The target is the adenylate kinase isoenzyme 6 homolog from Dictyostelium discoideum.

Target sequence: MNIKRNKPNILITGTPGTGKTSLAGVIASNNEMNHIDISSAVKEKELHDGWDSEFQCYILDEDKVCDEFEDVMVKGGNVVDHHGCEWFPERWFDLVIVLRTDIKILNDRLEKRNYNQHKITNNLDCEIMQVILDEARNSYKQEIVVELPSTTLEDNENNQNFISQWIQNWYEKNN

Starting minibinder: MSHTEERRKRIAILAASIQEVGDDHELFDIALEENVGGDPELKAIIQEKYDALQQLGPEARQRLFARFERIAEEYNREHN

The predicted pose of the binder on its target:
Amino acid sequence: MNIKRNKPNILITGTPGTGKTSLAGVIASNNEMNHIDISSAVKEKELHDGWDSEFQCYILDEDKVCDEFEDVMVKGGNVVDHHGCEWFPERWFDLVIVLRTDIKILNDRLEKRNYNQHKITNNLDCEIMQVILDEARNSYKQEIVVELPSTTLEDNENNQNFISQWIQNWYEKNN
Amino acid sequence: MSHTEERRKRIAILAASIQEVGDDHELFDIALEENVGGDPELKAIIQEKYDALQQLGPEARQRLFARFERIAEEYNREHN
């Protein structure tokens, strides 16, 4: 099924602690788009199969999430942030951003979140082994997957500029 | 090979190379070269993971390495 929409959909993904939610919020605000924080929606709308005490997270129900957001994604104009990417319908996204954070900085951020050490270690494993980047490259066309650094404030500014320019180019090509 | 299986194989090679050299970090390059069988792309990938691991403080590095050892042991058992 081909989706024809007047506004783009962007996925911002990456390991927890890479700054996905902050960037997605700013991009959505600056470009009159809708910010969808999947983790918040899963909790608030009960789109899960319970709590995983080992990893201290909800067990996400992918079908429920897809059903909940299908209509909004068809309309377009969304910036979705989530720490995964492979189970979304490929047709939902025009751009997939994978944020990467220097491992020392990521560890510092995760320590501040009051996570237990098991959850911190799992997220460090995920970032070192590039799990999210590999998932994105295997789930989406190469040309829409963009790896961006997210370690410093300068990285954040550069990322905002890159995505804003991408959005303008998208409008020019699709209008 | 699936991406999960490929990740586990990389972890197994990384863990083996670290175990072979212990605290002699300068010997890691030699151990890794032998364990990747001369594959320069695989060597570069695993070297990057090792370099990232070494940036962590000793407690975080130890916990992460213990996790990698468990994954390596499971992988090696399945592929004996």

Every structure and binding outcome here comes from prediction, and none was measured.

## Mutant 1: K49L

K49L brought a large decline in predicted affinity from the starting design, which served as the first reference. In binder helix 3, K49 had rested against target I128 and M129 and hydrogen-bonded to the I128 backbone. Leucine kept the nonpolar contacts but could not make that bond, and binder R7 also lost its salt bridge to target D125. Hydrophobic contact alone seemed insufficient at position 49.

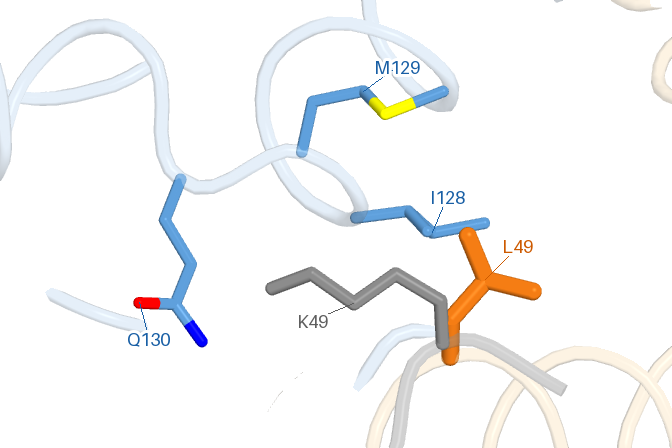
K49L, with the old side chain gray, the new one orange, and target I128, M129 and Q130 blue. Each close-up shows one of several predicted models, with close polar atoms joined by dashes; the text goes by what most predictions agree on, which may be fewer bonds.

## Mutant 2: I11L and E48Y

Grafting I11L and E48Y onto the reference greatly loosened its modelled grip. In helix 1, L11 still touched target M129. In helix 3, E48 had only grazed target Q130, whereas tyrosine lay against it and hydrogen-bonded to target R100. Further away, binder R63 lost its hydrogen bond to target Q117, and binder L56 left target L124. Those losses may have outweighed the gains, but neither mutation was tested alone.

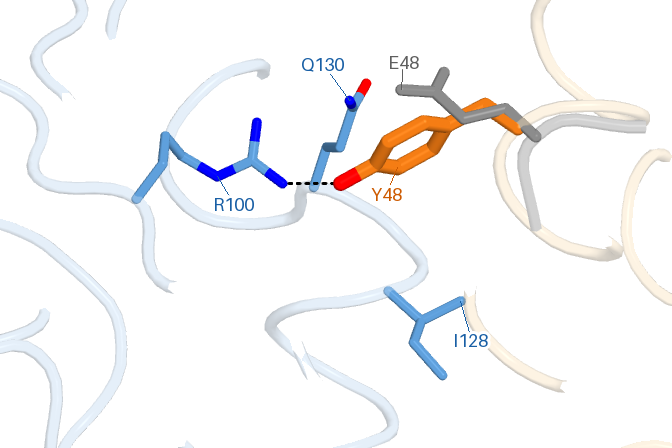
E48Y beside target R100, I128 and Q130.

## Mutant 3: H3L and Q19R

The binder was changed by H3L and Q19R, and predicted binding improved. In the N-terminal loop, leucine traded the histidine's hydrogen bond to target N138 for broader contact across D134, E135 and N138. Binder R7 gained target V131 while losing its salt bridge to D125. Position 19, in helix 1, made no steady contact before or after, although an effect of its new charge could not be excluded. Both mutations entered the reference.

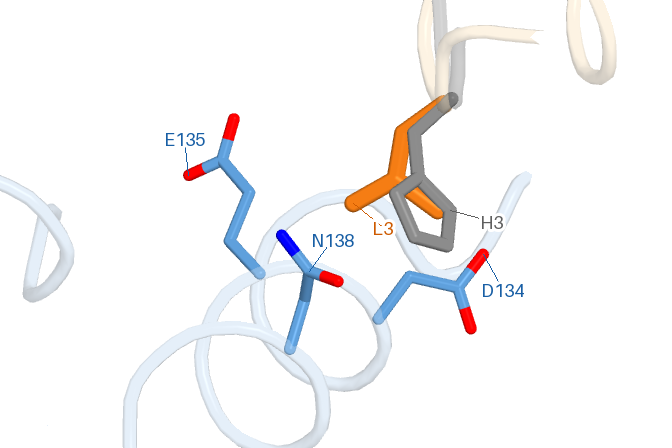
H3L beside target D134, E135 and N138.

## Mutant 4: F68E

Computed affinity after F68E was sharply reduced. The ring of F68, in helix 4, had covered target D125 and M129, and the mutant could not be placed reliably on the target. Glutamate probably failed both by removing hydrophobic surface and by bringing a negative charge close to D125.

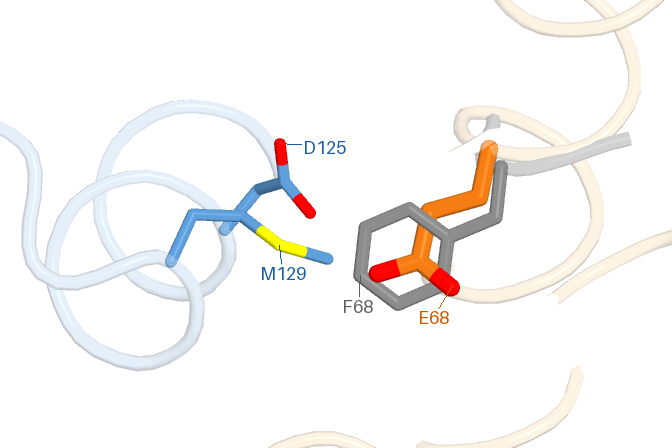
F68E with target D125 and M129.

## Mutant 5: L3V and R7Q

With L3V and R7Q installed, the binder was predicted to be far inferior. The shorter V3 left target D134, E135 and N138 for M129. In helix 1, Q7 kept target V131 and hydrogen-bonded to D134 but lost M129. Binder M1 settled onto the target, while binder E48 lost a hydrogen bond to target Q130. This suggested a wider rearrangement that could not be assigned to either mutation.

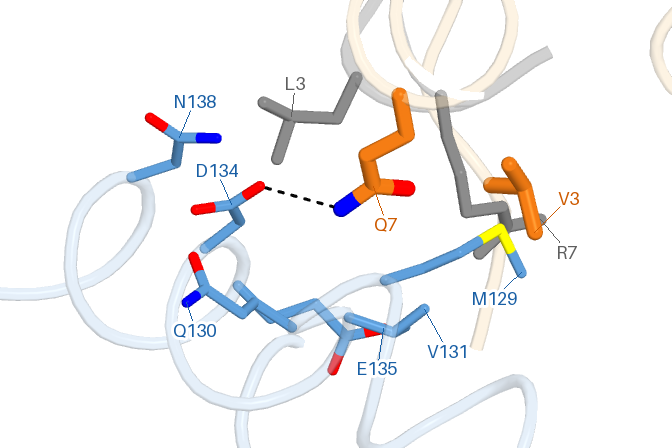
L3V and R7Q near target M129, V131, D134, E135 and N138.

## Mutant 6: L64V

L64V gave a slight improvement in predicted affinity and was carried forward. In helix 4, leucine had touched target T121, L124 and D125, whereas valine touched only the hydrophobic L124. Binder K49 also lost its hydrogen bond to the target backbone. A smaller residue may have fitted more comfortably, but the contacts alone did not explain the gain.

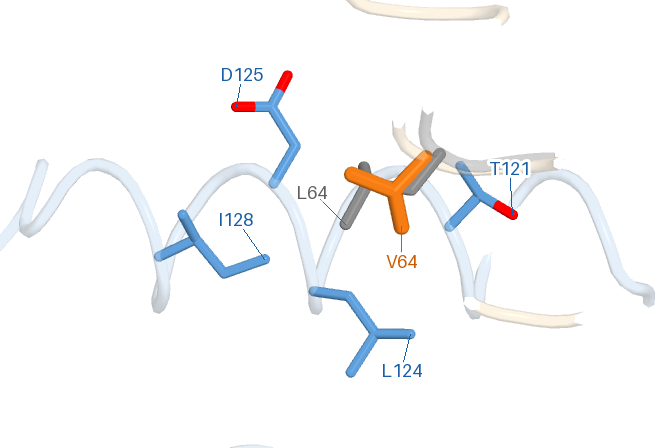
L64V among target T121, L124, D125 and I128.

## Mutant 7: K49L and V64I

Adding K49L and V64I to the reference severely weakened its predicted hold. K49 had lain against target I128 and M129, and V64 against target L124, but the mutant gave no trustworthy pose for comparison. K49L was the likelier cause, given its earlier result alone, although the extra bulk of isoleucine may have contributed.

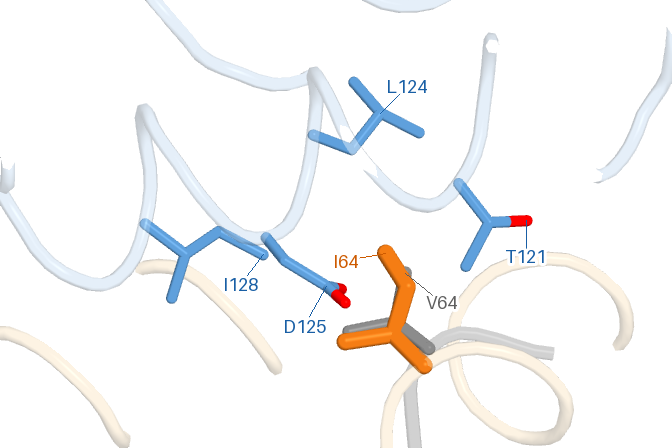
V64I with target T121, L124, D125 and I128.

## Mutant 8: M1S

Changing the binder by M1S had no net effect on computed binding. Neither residue held a steady contact from the tip of the N-terminal loop. Binder R7 lost target M129, and binder R10 lost a salt bridge to target D134, without evident cost. The reference kept M1.

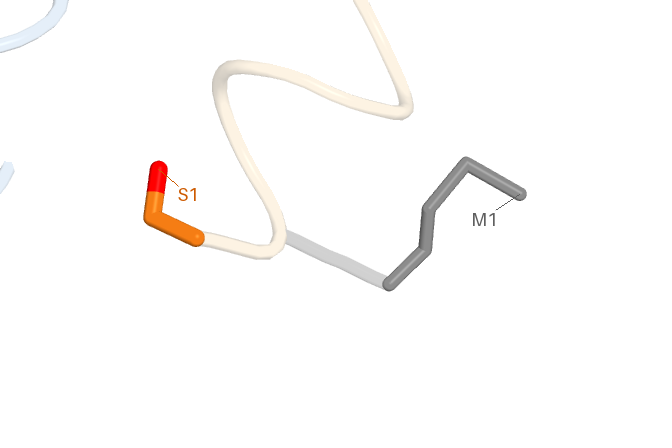
M1S, with the old binder laid onto the new pose and no target residue near enough to draw.

## Mutant 9: R7Q, K9E and R63N

Expected affinity after R7Q, K9E and R63N was reduced. In helix 4, R63 had formed a salt bridge with target E111 and a hydrogen bond with Q117, while the short, neutral asparagine merely brushed Q117 and T121. Binder Q7 again exchanged target M129 for a hydrogen bond to D134, and position 9 in helix 1 stayed off the interface. Losing the reach and charge of R63 was a plausible cause, though it was not isolated.

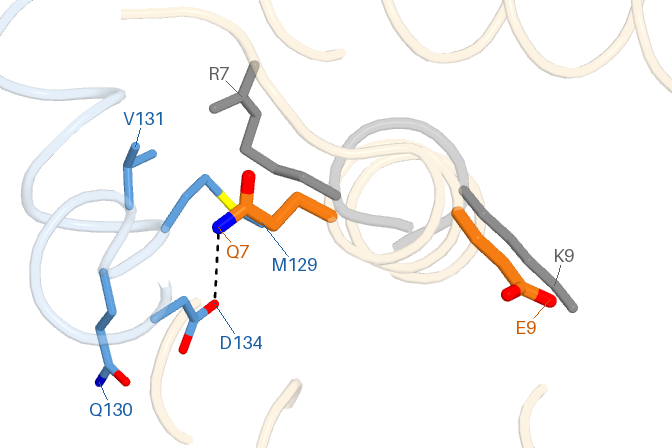
R7Q and K9E, shown with target M129, Q130, V131 and D134.

## Mutant 10: L3H and R63A

Carrying L3H and R63A, the design was modelled as a much poorer binder. H3 gave up the leucine's contacts with target D134, E135 and N138 and only skimmed D125. Alanine at 63 could not replace the arginine's polar bonds to target E111 and Q117. Separate parts of the interface thus thinned together, and either could have driven the decline.

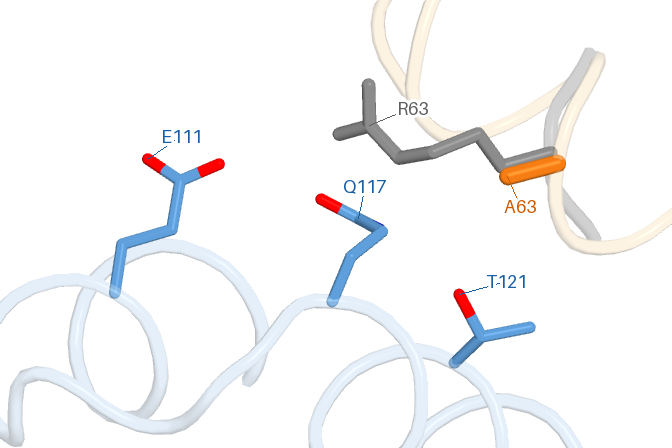
R63A beside target E111, Q117 and T121.

## Mutant 11: M1S, L3H and R10I

M1S, L3H and R10I together produced a slight rise in predicted affinity, and all three joined the reference. In helix 1, I10 replaced a salt bridge to target D134 with hydrophobic contact to M129, and binder R7 took over the pairing with D134. This time H3 hydrogen-bonded to target D125 and touched M129, while S1 remained free. Fuller burial of the target methionine may have helped. The result also shifted suspicion in mutant 10 toward R63A, although H3 sat differently there.

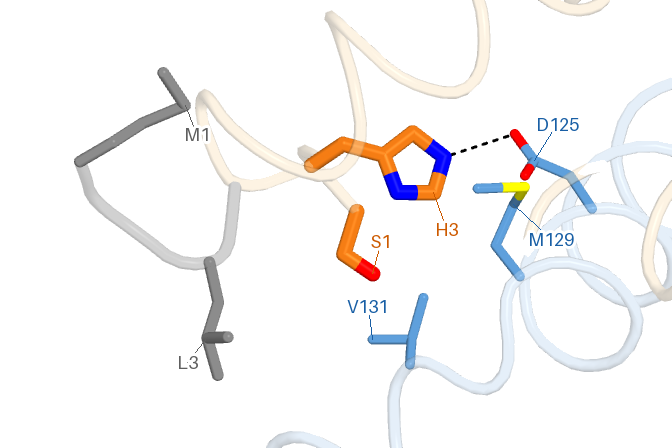
L3H and M1S with target D125, M129 and V131, the old binder laid onto the new pose.

## Mutant 12: R8E, A60V and R67L

Introducing R8E, A60V and R67L loosened the computed grip. In helix 4, L67 still lay against target T121, N122 and D125, but lacked the arginine's hydrogen bond to N122 and salt bridge to D125. V60, in the same helix, met target N107, and E8 in helix 1 made no steady contact. Binder H3 moved from target D125 toward N138. Covering polar groups with leucine may have been costly, but the other mutations could have shared the blame.

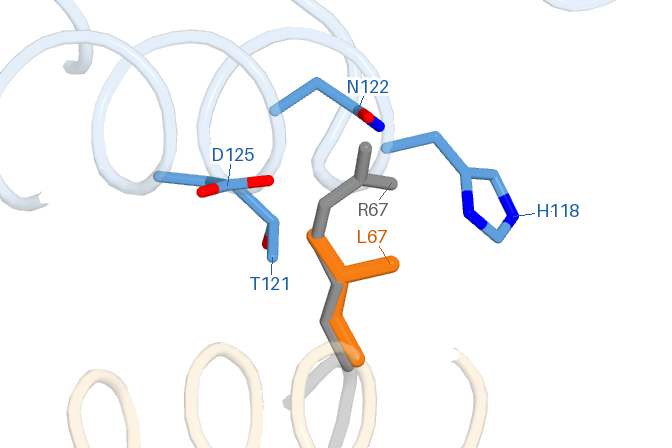
R67L among target H118, T121, N122 and D125.

## Mutant 13: S1L and R67S

The binder was altered by S1L and R67S, with essentially no change in predicted binding, so neither was kept. Serine lost the polar bonds of R67 and hardly reached the target. Meanwhile, L1 settled against target N122, D125, C126 and V131, partly the same patch. Either the new contact compensated, or R67 mattered less than its bonds suggested.

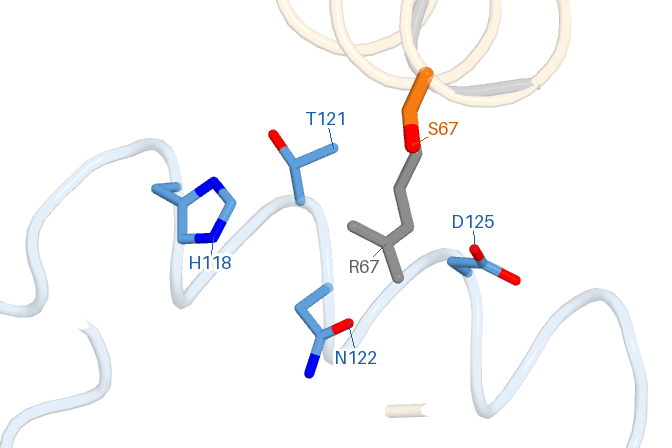
R67S with target H118, T121, N122 and D125.

## Mutant 14: V64W

Modelled affinity after V64W fell steeply. Valine had fitted against target L124, whereas the tryptophan mutant had no dependable bound pose. Its large ring probably crowded the interface, consistent with the earlier slight preference for valine over leucine.

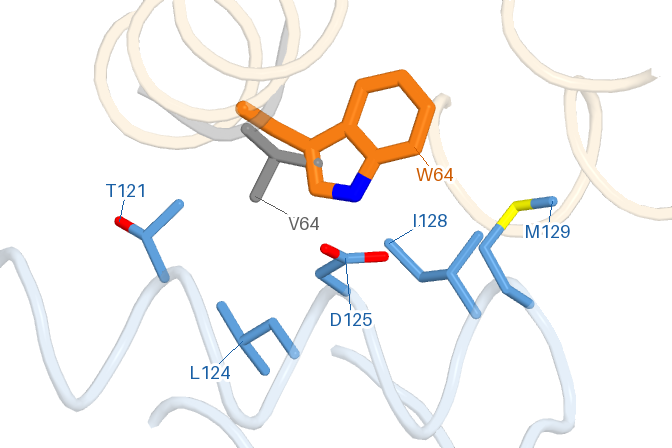
V64W with target T121, L124, D125, I128 and M129.

## Mutant 15: R7Q and A60T

With R7Q and A60T in place, the binder was predicted to be about equivalent, and the reference stood. Q7 replaced the salt bridge to target D134 with a hydrogen bond and, unlike in earlier R7Q mutants, kept contact with M129, which may explain the tolerance. T60 only grazed the target, as alanine had. Binder K49 regained its hydrogen bond to the target I128 backbone, while binder E48 and R63 lost theirs to target Q130 and Q117.

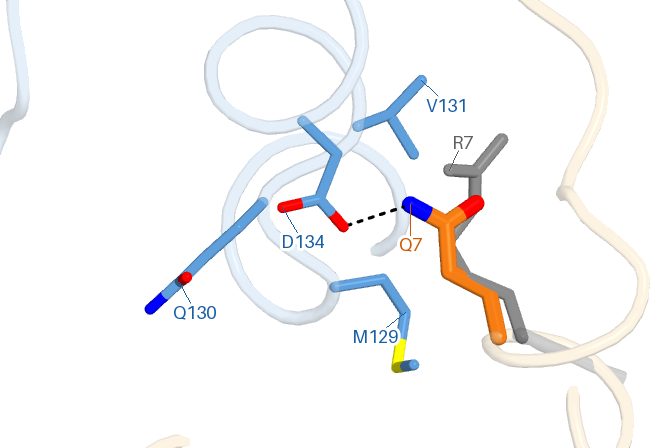
R7Q beside target M129, Q130, V131 and D134.

## What the predictions favored

The best design was mutant 11, which differed from the start by M1S, R10I, Q19R and L64V. It was predicted to bind far better than the start, with a confidently modelled interface.

Final sequence: SSHTEERRKIIAILAASIREVGDDHELFDIALEENVGGDPELKAIIQEKYDALQQLGPEARQRVFARFERIAEEYNREHN

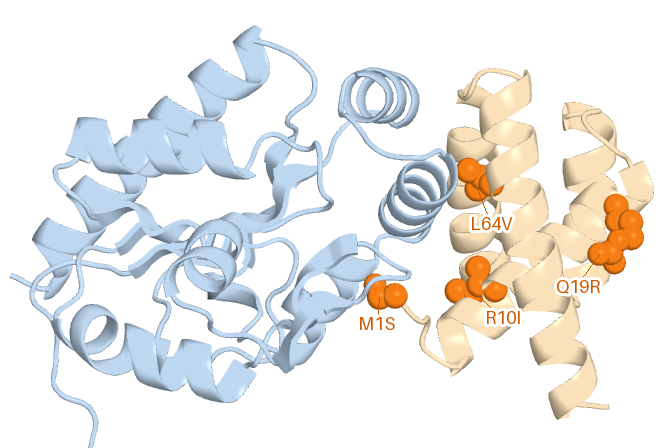
The final complex, with the target pale blue, the binder pale orange and side chains that differ from the start as orange spheres.

The predictions favored nonpolar cover for target L124, I128 and M129. Binder I10, I11, A52, L56, V64 and F68 supplied it, with a compact side chain preferred at 64 and the aromatic ring retained at 68. Lysine beat leucine at 49, although its bond to the target backbone was dispensable.

Around that patch, the favored design used polar side chains: binder H3 and R67 for target D125, R7 for target D134, E48 for target Q130, and R63 for target Q117. Both mutants that shortened R63 fared worse, whereas R7 and R67 were replaceable in some combinations. All of those comparisons involved other mutations.

The clearest things to avoid were an acid at 68, a bulky ring at 64 and leucine at 49, each of which sharply lowered predicted affinity on its own.